The starting design was a 124-residue nanobody modelled against an ArsR family transcriptional regulator from Acetobacteraceae.

Target sequence: MSFADLLAEDRRLVILRALAEDHDFSLNDGTLKRVLAHFGHGVSRSMVRGDLQWLADQRLLRLERIGGGGGELWVATLTEDGADVARGRPHPGVARPAPG

Starting nanobody sequence: DVQLVESGGGLVQPGGSLRLSCAYSGSGVSNLDFDWYRQAPGKERELVAGILYFPRSGADSTNYADSVKGRFTISRDSAKNTVYLQMNSLKPEDTAVYYCNALPTGAYSDADYWGQGTQVTVSS

This is the structural model for those sequences.
């Protein structure tokens, strides 16, 4: 497992936990980029979108893409499976949260 | 819209303290995340401290730039709609304009908001 894989696993956990904390379980990619930076992951919007697509492919969140061209907004909504993983259910490709 | 007004800046001697305030108002203010940034003359604006609100847990998460960790504290008083930056053990390199920045957490909003800034000068 590469260092890049470990970083991606941690980013994915941060994304799921952020979604789990939202009142509507939904956040956009701009907000998620800021949350990731807050927790030490200063990554491009393109990398955030890569993580979101991967998580959607795993059915841990659903994606809605709004607009087009240079103004596109990606909205992620947590699924029940995503919520379980955020709370600690093991998932290949997602880091485990700390206890508590 | 959200409006941000910084206050509390001023001139202080090295080793001194200041508390900056960021008063926020407007629509949608119940779920805001806040950062403090600063910009010294001739330098790029840099993140100083951030506070995220987690509505389901009802707790805040804070982070700090390494240069201020242990000296600065960000906090929120939701009853007063105010975010604070307590700055202790101030150094000349802390001299800058300090800006409050807020990001609404609504899924369909991509705007963020900035105050006009407050000057902090640390000089003997």
């Amino acid at each position: 497992m590469s260092f890049a894989d470990l970083l991606a696993e941690d980013r994915r956990l941060v994304i799921l936990r952020a979604l789990a904390e939202d009142h509507d379980f939904s956040l956009n990619d701009g907000t998620l980029k800021r949350v990731l930076a807050h927790f030490g992951h200063g990554v491009s919007r393109s990398m955030v979108r890569g993580d979101l697509q991967w998580l959607a492919d795993q059915r841990l969140l659903r994606l809605e893409r709004i607009g087009g061209g240079g103004g596109e907004l990606w909205v992620a909504t947590l699924t029940e499976d995503g919520a379980d993983v955020a709370r600690g259910r093991p998932h290949p490709g997602v880091a485990r949260p700390a206890p508590g | 819209d959200v409006q941000l007004v910084e206050s509390g800046g001023g001139l202080v001697q090295p080793g001194g303290s200041l508390r900056l305030s960021c008063a926020y108002s407007g629509s949608g203010v119940s779920n805001l995340d806040f950062d403090w940034y600063r910009q010294a003359p001739g330098k790029e604006r840099e993140l100083v401290a951030g506070i995220l609100y987690f509505p389901r847990s009802g707790a805040d998460s804070t982070n700090y730039a390494d240069s201020v960790k242990g000296r600065f504290t960000i906090s929120r008083d939701s009853a007063k709609n105010t975010v604070y930056l307590q700055m202790n053990s101030l150094k000349p390199e802390d001299t800058a304009v300090y800006y409050c920045n807020a990001l609404p957490t609504g899924a369909y909003s991509d705007a963020d908001y900035w105050g006009q800034g407050t000057q902090v000068t640390v000089s003997s």

Numbering is sequential along each chain and follows no antibody scheme. Every structure described here, and every gain, loss or lack of change, is a computational estimate rather than a measurement.

The nanobody's CDR2 lay across the ends of two target helices, with F54, P55, R56 and S57 gathered around target E21 and the adjoining loop. Binder L52 rested on target V35 and H38, while framework residues S61 and N63 hydrogen-bonded to that histidine. CDR1 formed a salt bridge from D35 to target R34. CDR3 ran past target T31 and R34 to the strands, where its backbone bonded to N28 and its Y108 met E64, I66 and V75.

## Mutant 1: positions 54 and 57

Two CDR2 mutations came first, F to L at position 54 and S to L at position 57. F54 had packed against target E21 and F39, and S57 had bonded to E21 through both backbone and side chain. The mutant ranked lower than the starting design.

Both leucines only grazed E21, and neighboring P55 and R56 lost some of their hold on the target. Leucine has neither a flat ring nor a hydroxyl, so either mutation could have loosened the loop.

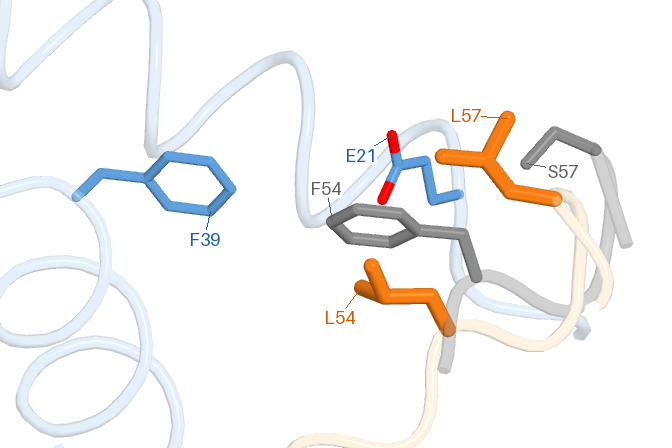
F54L and S57L near target E21 and F39, with old side chains in gray, new ones in orange and target residues in blue. Here and below, any dashes link polar atoms that lie close in one sampled model; the text counts only contacts that most of the models share.

## Mutant 2: positions 103 and 104

CDR3 received L to Q at position 103 and P to S at position 104. The leucine had lain against target T31 and R34, while the proline had brushed T31. The pair was computed to be favorable and became the baseline, the design on which further mutations were made.

Q103 hydrogen-bonded to target R34 as well as packing on it, and the backbone of binder G106 gained a bond to target N28. Binder D35 lost its salt bridge, and A107 its contact with target L27. An amide suits an arginine neighbor, and removing proline may have let the loop settle, but the two effects were not separated.

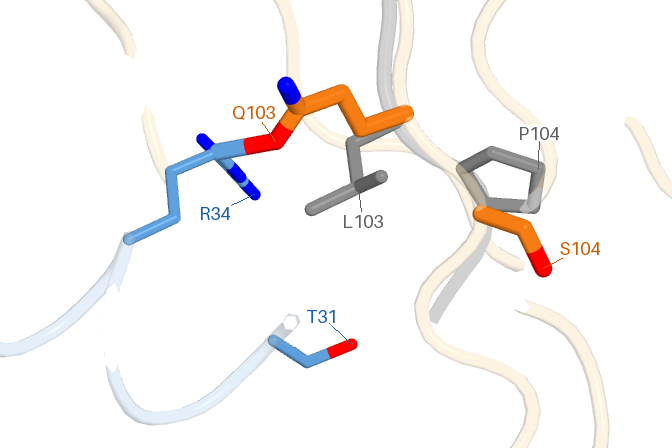
L103Q and P104S beside target T31 and R34.

## Mutant 3: position 58

The single mutation was G to R at position 58, a CDR2 site with no lasting target contact. By the model, this mutant was more likely to bind, and it was carried forward.

The arginine made no lasting contact either, so the contacts did not explain the gain. An effect on loop shape or overall charge was possible.

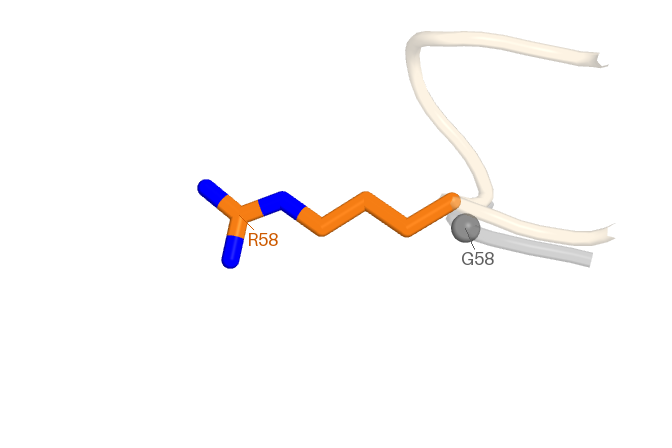
G58R, with no target residue near enough to be drawn.

## Mutant 4: positions 54 and 56

This mutant combined F to Y at position 54 with R to F at position 56. F54 had touched target E21 and F39. R56 had lain along target E21, D22, H23 and F25, hydrogen-bonding to the backbone of the first three. The result was far inferior by the score.

F56 packed on target R17, E21 and F39 instead, Y54 kept only E21, and binder S57 lost both its bonds. A phenyl ring cannot donate hydrogen bonds as arginine does, which probably contributed to the rearrangement.

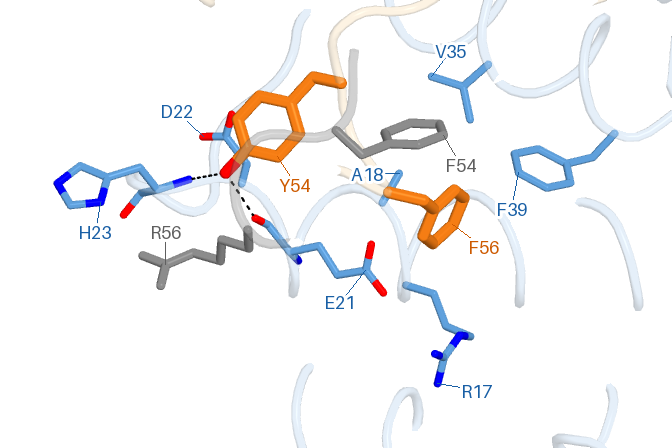
F54Y and R56F, with the old binder laid onto the new pose, among target R17, E21, D22, H23 and F39.

## Mutant 5: positions 103 and 109

The mutations were Q to Y at position 103, which had bonded to and packed on target R34, and S to T at position 109, whose backbone had bonded to target N28. The ranking was essentially unchanged, and the baseline stayed.

Y103 packed on R34 without the hydrogen bond. Binder D35 and N101 picked up interactions with that arginine as D33 lost its salt bridge, suggesting that R34 could trade partners at little cost. T109 kept the backbone bond, which needs no particular side chain.

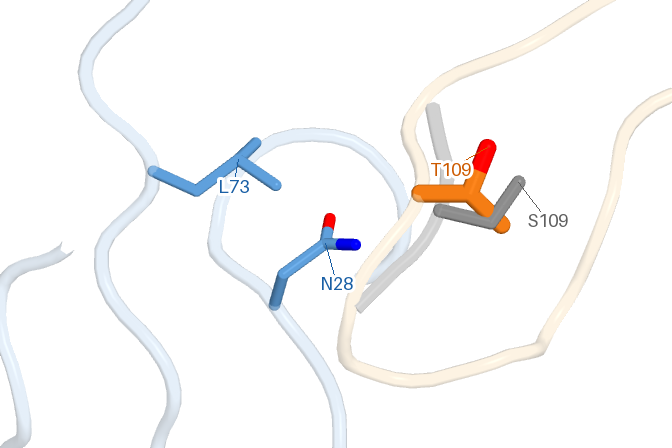
S109T near target N28 and L73.

## Mutant 6: positions 52, 107 and 108

Three mutations came together: L to Q at position 52, A to T at position 107 and Y to I at position 108. L52 had touched target V35 and H38, and A107 had met S26 and N28. Y108 had bonded to target E64 while covering I66 and V75. The combination was predicted to impair binding severely.

The model could not place this nanobody with confidence, so no new contacts could be read. A polar group at a largely nonpolar spot, crowding at 107 and loss of the tyrosine were all plausible causes.

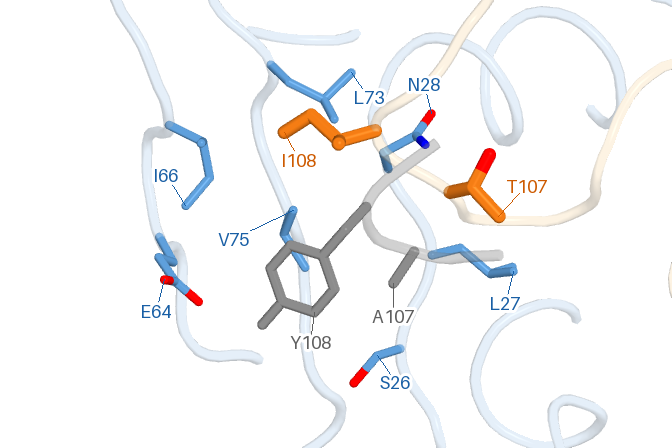
A107T and Y108I, with the mutant laid onto the earlier pose, near target S26, N28, E64, I66 and V75.

## Mutant 7: positions 29, 31 and 52

In CDR1, V to I at position 29 and N to S at position 31 altered residues with no stable target contact. They accompanied L to I at position 52, which had rested on target V35 and H38. The computed effect was neutral, and none was kept.

I52 packed on the same two residues, and the CDR1 pair still made no stable contact. The patch appeared to accept either hydrophobic isomer.

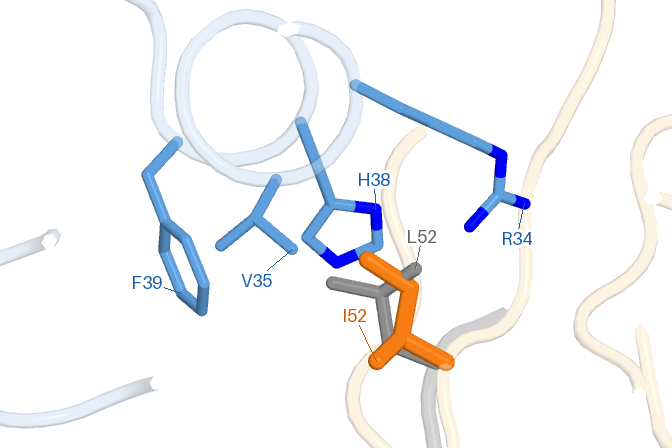
L52I facing target R34, V35, H38 and F39.

## Mutant 8: position 57

S to D at position 57 replaced the serine that had bonded twice to target E21. The model judged the mutant less likely to bind.

The backbone bond survived, but the aspartate brought its negative charge close to the glutamate, and binder R56 lost its backbone bond to E21. Swapping a hydrogen-bond donor for a repelling charge was the likely cause.

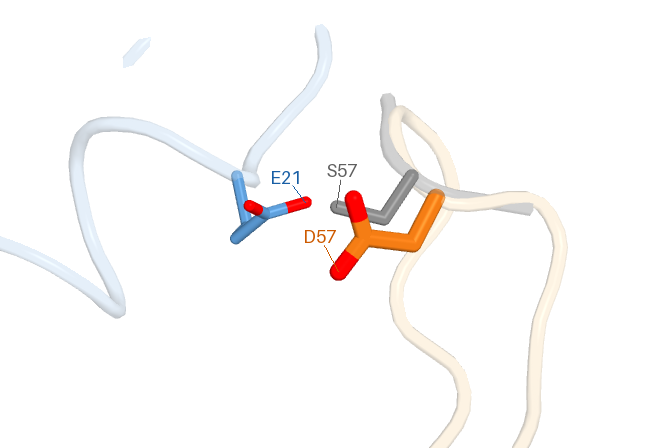
S57D next to target E21.

## Mutant 9: positions 50 and 52

CDR2 took G to H at position 50, where glycine had skimmed target H38, and L to T at position 52, where leucine had packed on V35 and H38. This mutant ranked far below the baseline.

H50 packed against target H38, but T52 had no stable contact, and binder S61 lost its backbone bond to H38. Threonine was probably too short to cover the patch, and the added ring may have disturbed the framework's approach.

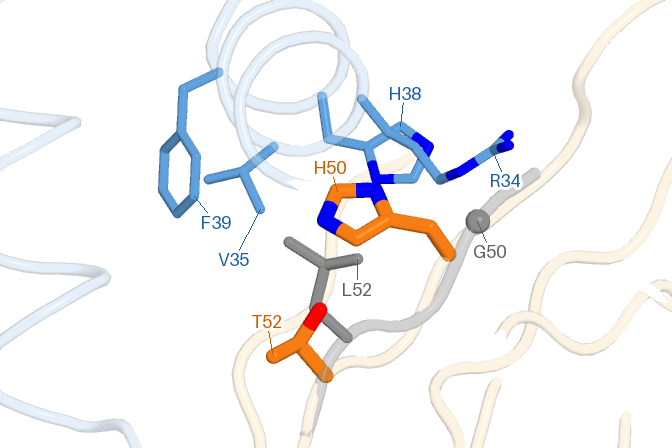
G50H and L52T near target R34, V35, H38 and F39.

## Mutant 10: positions 56 and 108

R to F at position 56 was paired with Y to K at position 108. The arginine had gripped the target from E21 to F25, and the tyrosine had engaged E64, I66 and V75. The pair was computed to be strongly unfavorable.

F56 held only E21, and K108 touched only I66, forming no salt bridge with E64 despite its charge. Two separate anchors had been weakened at once, which probably accounted for the size of the loss.

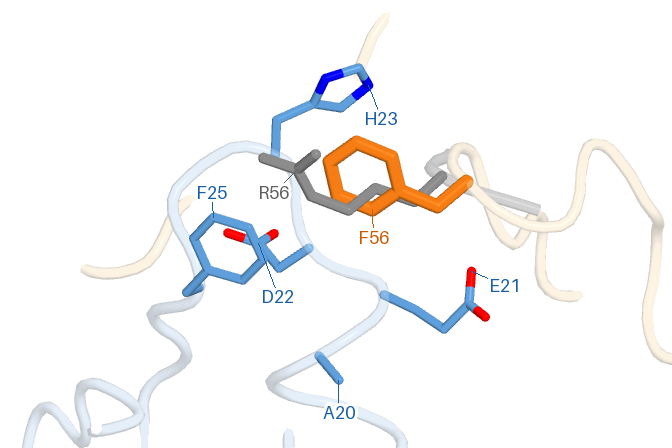
R56F beside target A20, E21, D22, H23 and F25.

## Mutant 11: positions 52 and 106

L to I at position 52, over target V35 and H38, returned alongside G to R at position 106, whose backbone had bonded to target N28. The mutant was superior by the score and became the baseline.

I52 preserved the packing, while R106 only grazed N28, so the contacts offered no explanation. The neutral result of mutant 7, which also carried I52, hinted at a role for R106, though it was never tried alone.

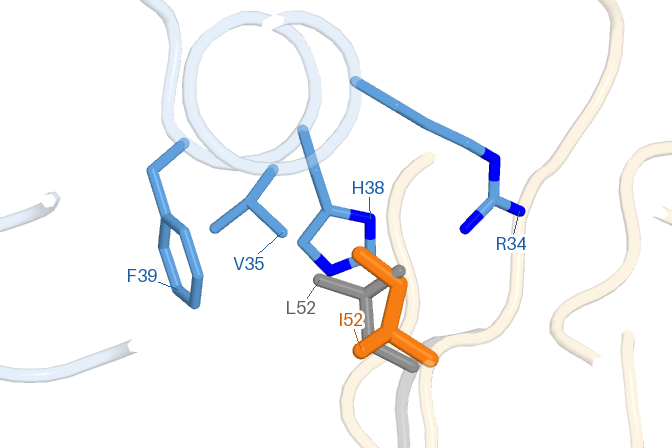
L52I against target R34, V35, H38 and F39.

## Mutant 12: positions 54 and 108

Two aromatic residues were replaced, by F to D at position 54 and Y to I at position 108. The first had packed on target E21 and F39, and the second had bonded to E64 and packed on E64, I66 and V75. By the model, binding became much less likely.

No reliable pose emerged. Aspartate might have been repelled by E21, and isoleucine could not supply the bond to E64, but their shares of the loss were unknown.

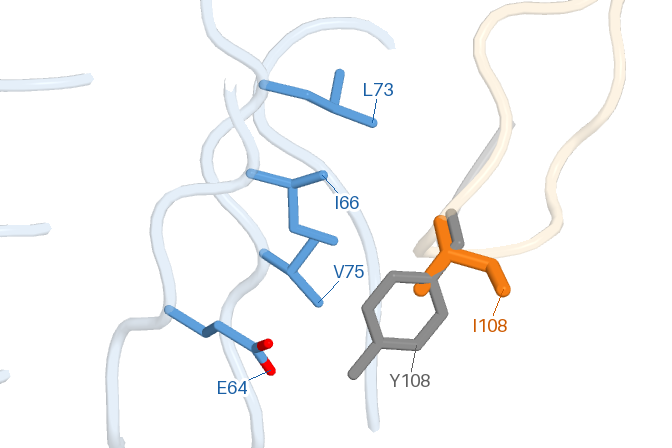
Y108I near target E64, I66, L73 and V75.

## Mutant 13: position 30

S to D at position 30 changed a CDR1 residue that had no persistent contact with the target. It made no appreciable difference to predicted binding and was not retained.

The aspartate also lacked a partner, which presumably left its charge with little effect on the interface.

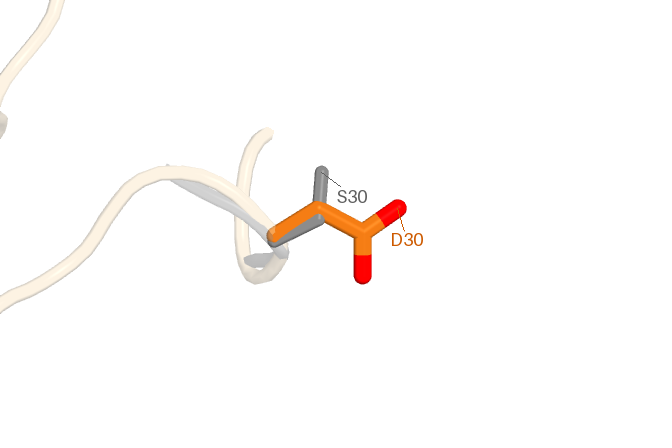
S30D, with no target residue close enough to appear.

## Mutant 14: position 55

P to G at position 55 removed the CDR2 proline that had packed on target H23. The mutation was predicted to impair binding.

G55 made only glancing contact with target E21. Binder F54 lost its packing on E21, and R56 lost both its packing and its bond at H23. The rigid proline had probably held its neighbors in position as well as making its own contact.

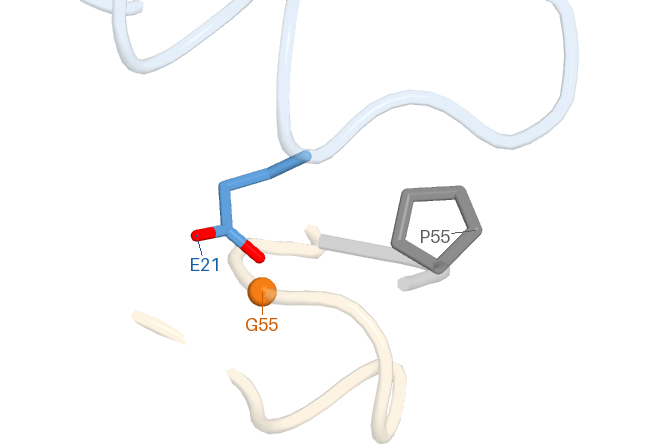
P55G near target E21, with the old binder laid onto the new pose.

## Mutant 15: positions 54 and 56

F to Y at position 54, against target E21 and F39, was now combined with R to M at position 56, where arginine had bonded along the target backbone from E21 to H23. The mutant ranked lower than the baseline.

Y54 kept both packing partners, whereas M56 merely lay against E21. This pointed toward the loss of arginine: methionine offers a long chain but no hydrogen-bond donors at its tip.

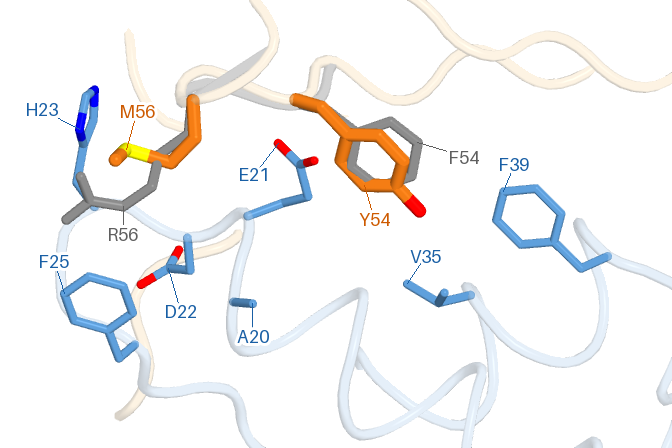
F54Y and R56M among target E21, D22, H23, F25 and F39.

## Mutant 16: positions 29, 30 and 33

CDR1 received V to I at position 29, S to D at position 30 and D to T at position 33. Only D33 had made a steady contact, a salt bridge with target R34. The set was predicted to improve binding, and all three entered the baseline.

T33 packed on R34, while I29 and D30 remained without steady contacts. Binder N63 gained a bond to the backbone of target H38, the S104 backbone bonded to target T31, and R56 regained packing on target D22. Because I29 and D30 had appeared in neutral mutants, T33 was the likeliest contributor, perhaps by letting the nanobody seat differently, but it was not isolated.

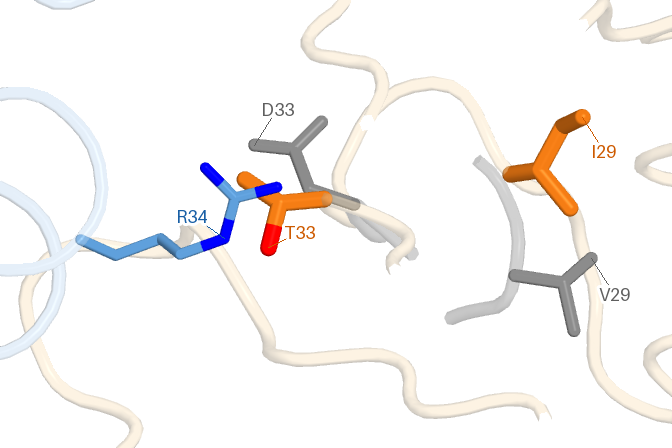
D33T and V29I, with target R34.

## Mutant 17: positions 54 and 104

The mutations were F to K at position 54, which had packed on target E21 and F39, and S to L at position 104, whose backbone had bonded to target T31. Together they were computed to be highly unfavorable.

The model found no dependable binding arrangement. Although lysine complements E21 in charge, it may have been a poor substitute for a ring against F39. The bulkier L104 could also have interfered.

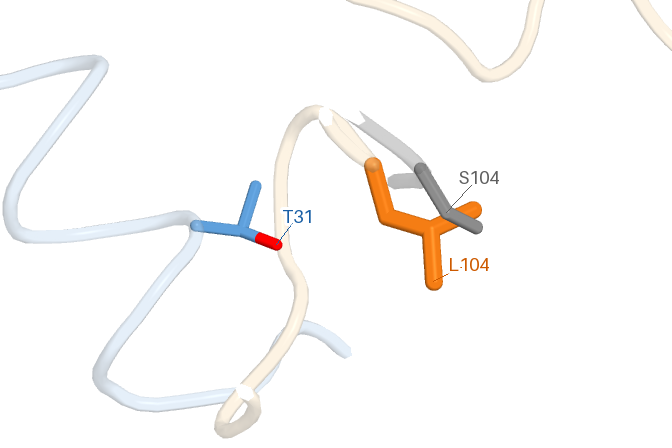
S104L near target T31, with the mutant laid onto the earlier pose.

## Mutant 18: positions 57 and 104

S to L at position 57 was paired with S to N at position 104. The serines had bonded to target E21 and T31, respectively. This mutant was inferior by the score.

N104 kept the backbone bond to T31, but L57 exchanged both bonds to E21 for simple packing. Extra packing by binder Q103 and A107 did not compensate. As in mutants 1 and 8, the missing hydroxyl at 57 was a likely cause.

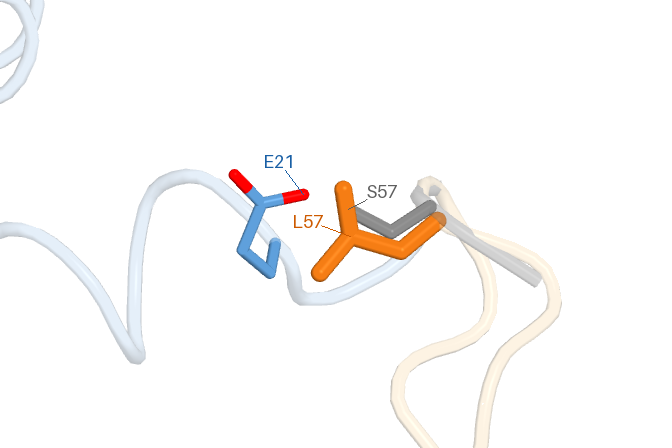
S57L beside target E21.

## The resulting design and what the target favors

Mutant 16 was the best design overall. It ranked far above the start and had a confidently predicted interface. It carried V29I, S30D, D33T, L52I, G58R, L103Q, P104S and G106R.

Final nanobody sequence: DVQLVESGGGLVQPGGSLRLSCAYSGSGIDNLTFDWYRQAPGKERELVAGIIYFPRSRADSTNYADSVKGRFTISRDSAKNTVYLQMNSLKPEDTAVYYCNAQSTRAYSDADYWGQGTQVTVSS

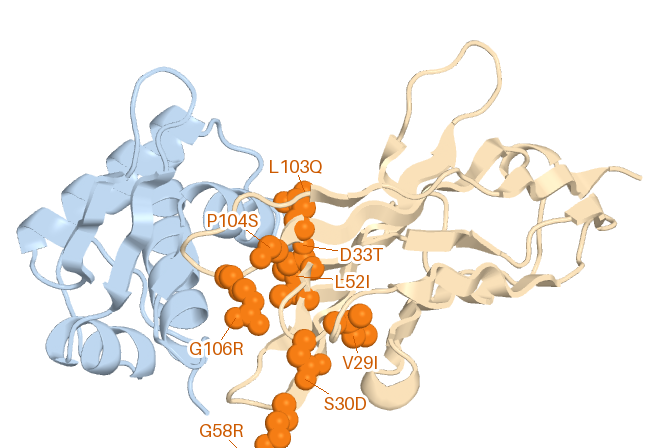
The whole final complex, with the target in pale blue, the binder in pale orange and side chains that differ from the start as orange spheres.

The predictions favored keeping binder positions 54 to 57 intact around target E21: phenylalanine at 54 against F39, a rigid proline at 55 against H23, arginine at 56 to bond to the target backbone, and a small hydroxyl at 57 for the glutamate. Position 52 suited leucine or isoleucine over target V35 and H38, with framework S61 and N63 bonding to the histidine. On the target's strands, the model favored tyrosine at 108 to bond to E64 and cover I66 and V75, with the backbone at 107 and 109 holding N28. The evidence for 54, 56 and 108 came only from combined mutations.

There was more freedom around target R34 and T31, where the best design used uncharged polar residues at binder positions 33, 103 and 104 and kept the D35 salt bridge. Arginines at 58 and 106 accompanied predicted gains that the contacts did not explain. The predictions argued against an acid at 57, glycine at 55, charged residues at 54, hydrophobic replacements at 56 or 57, polar residues at 52 and giving up the tyrosine at 108.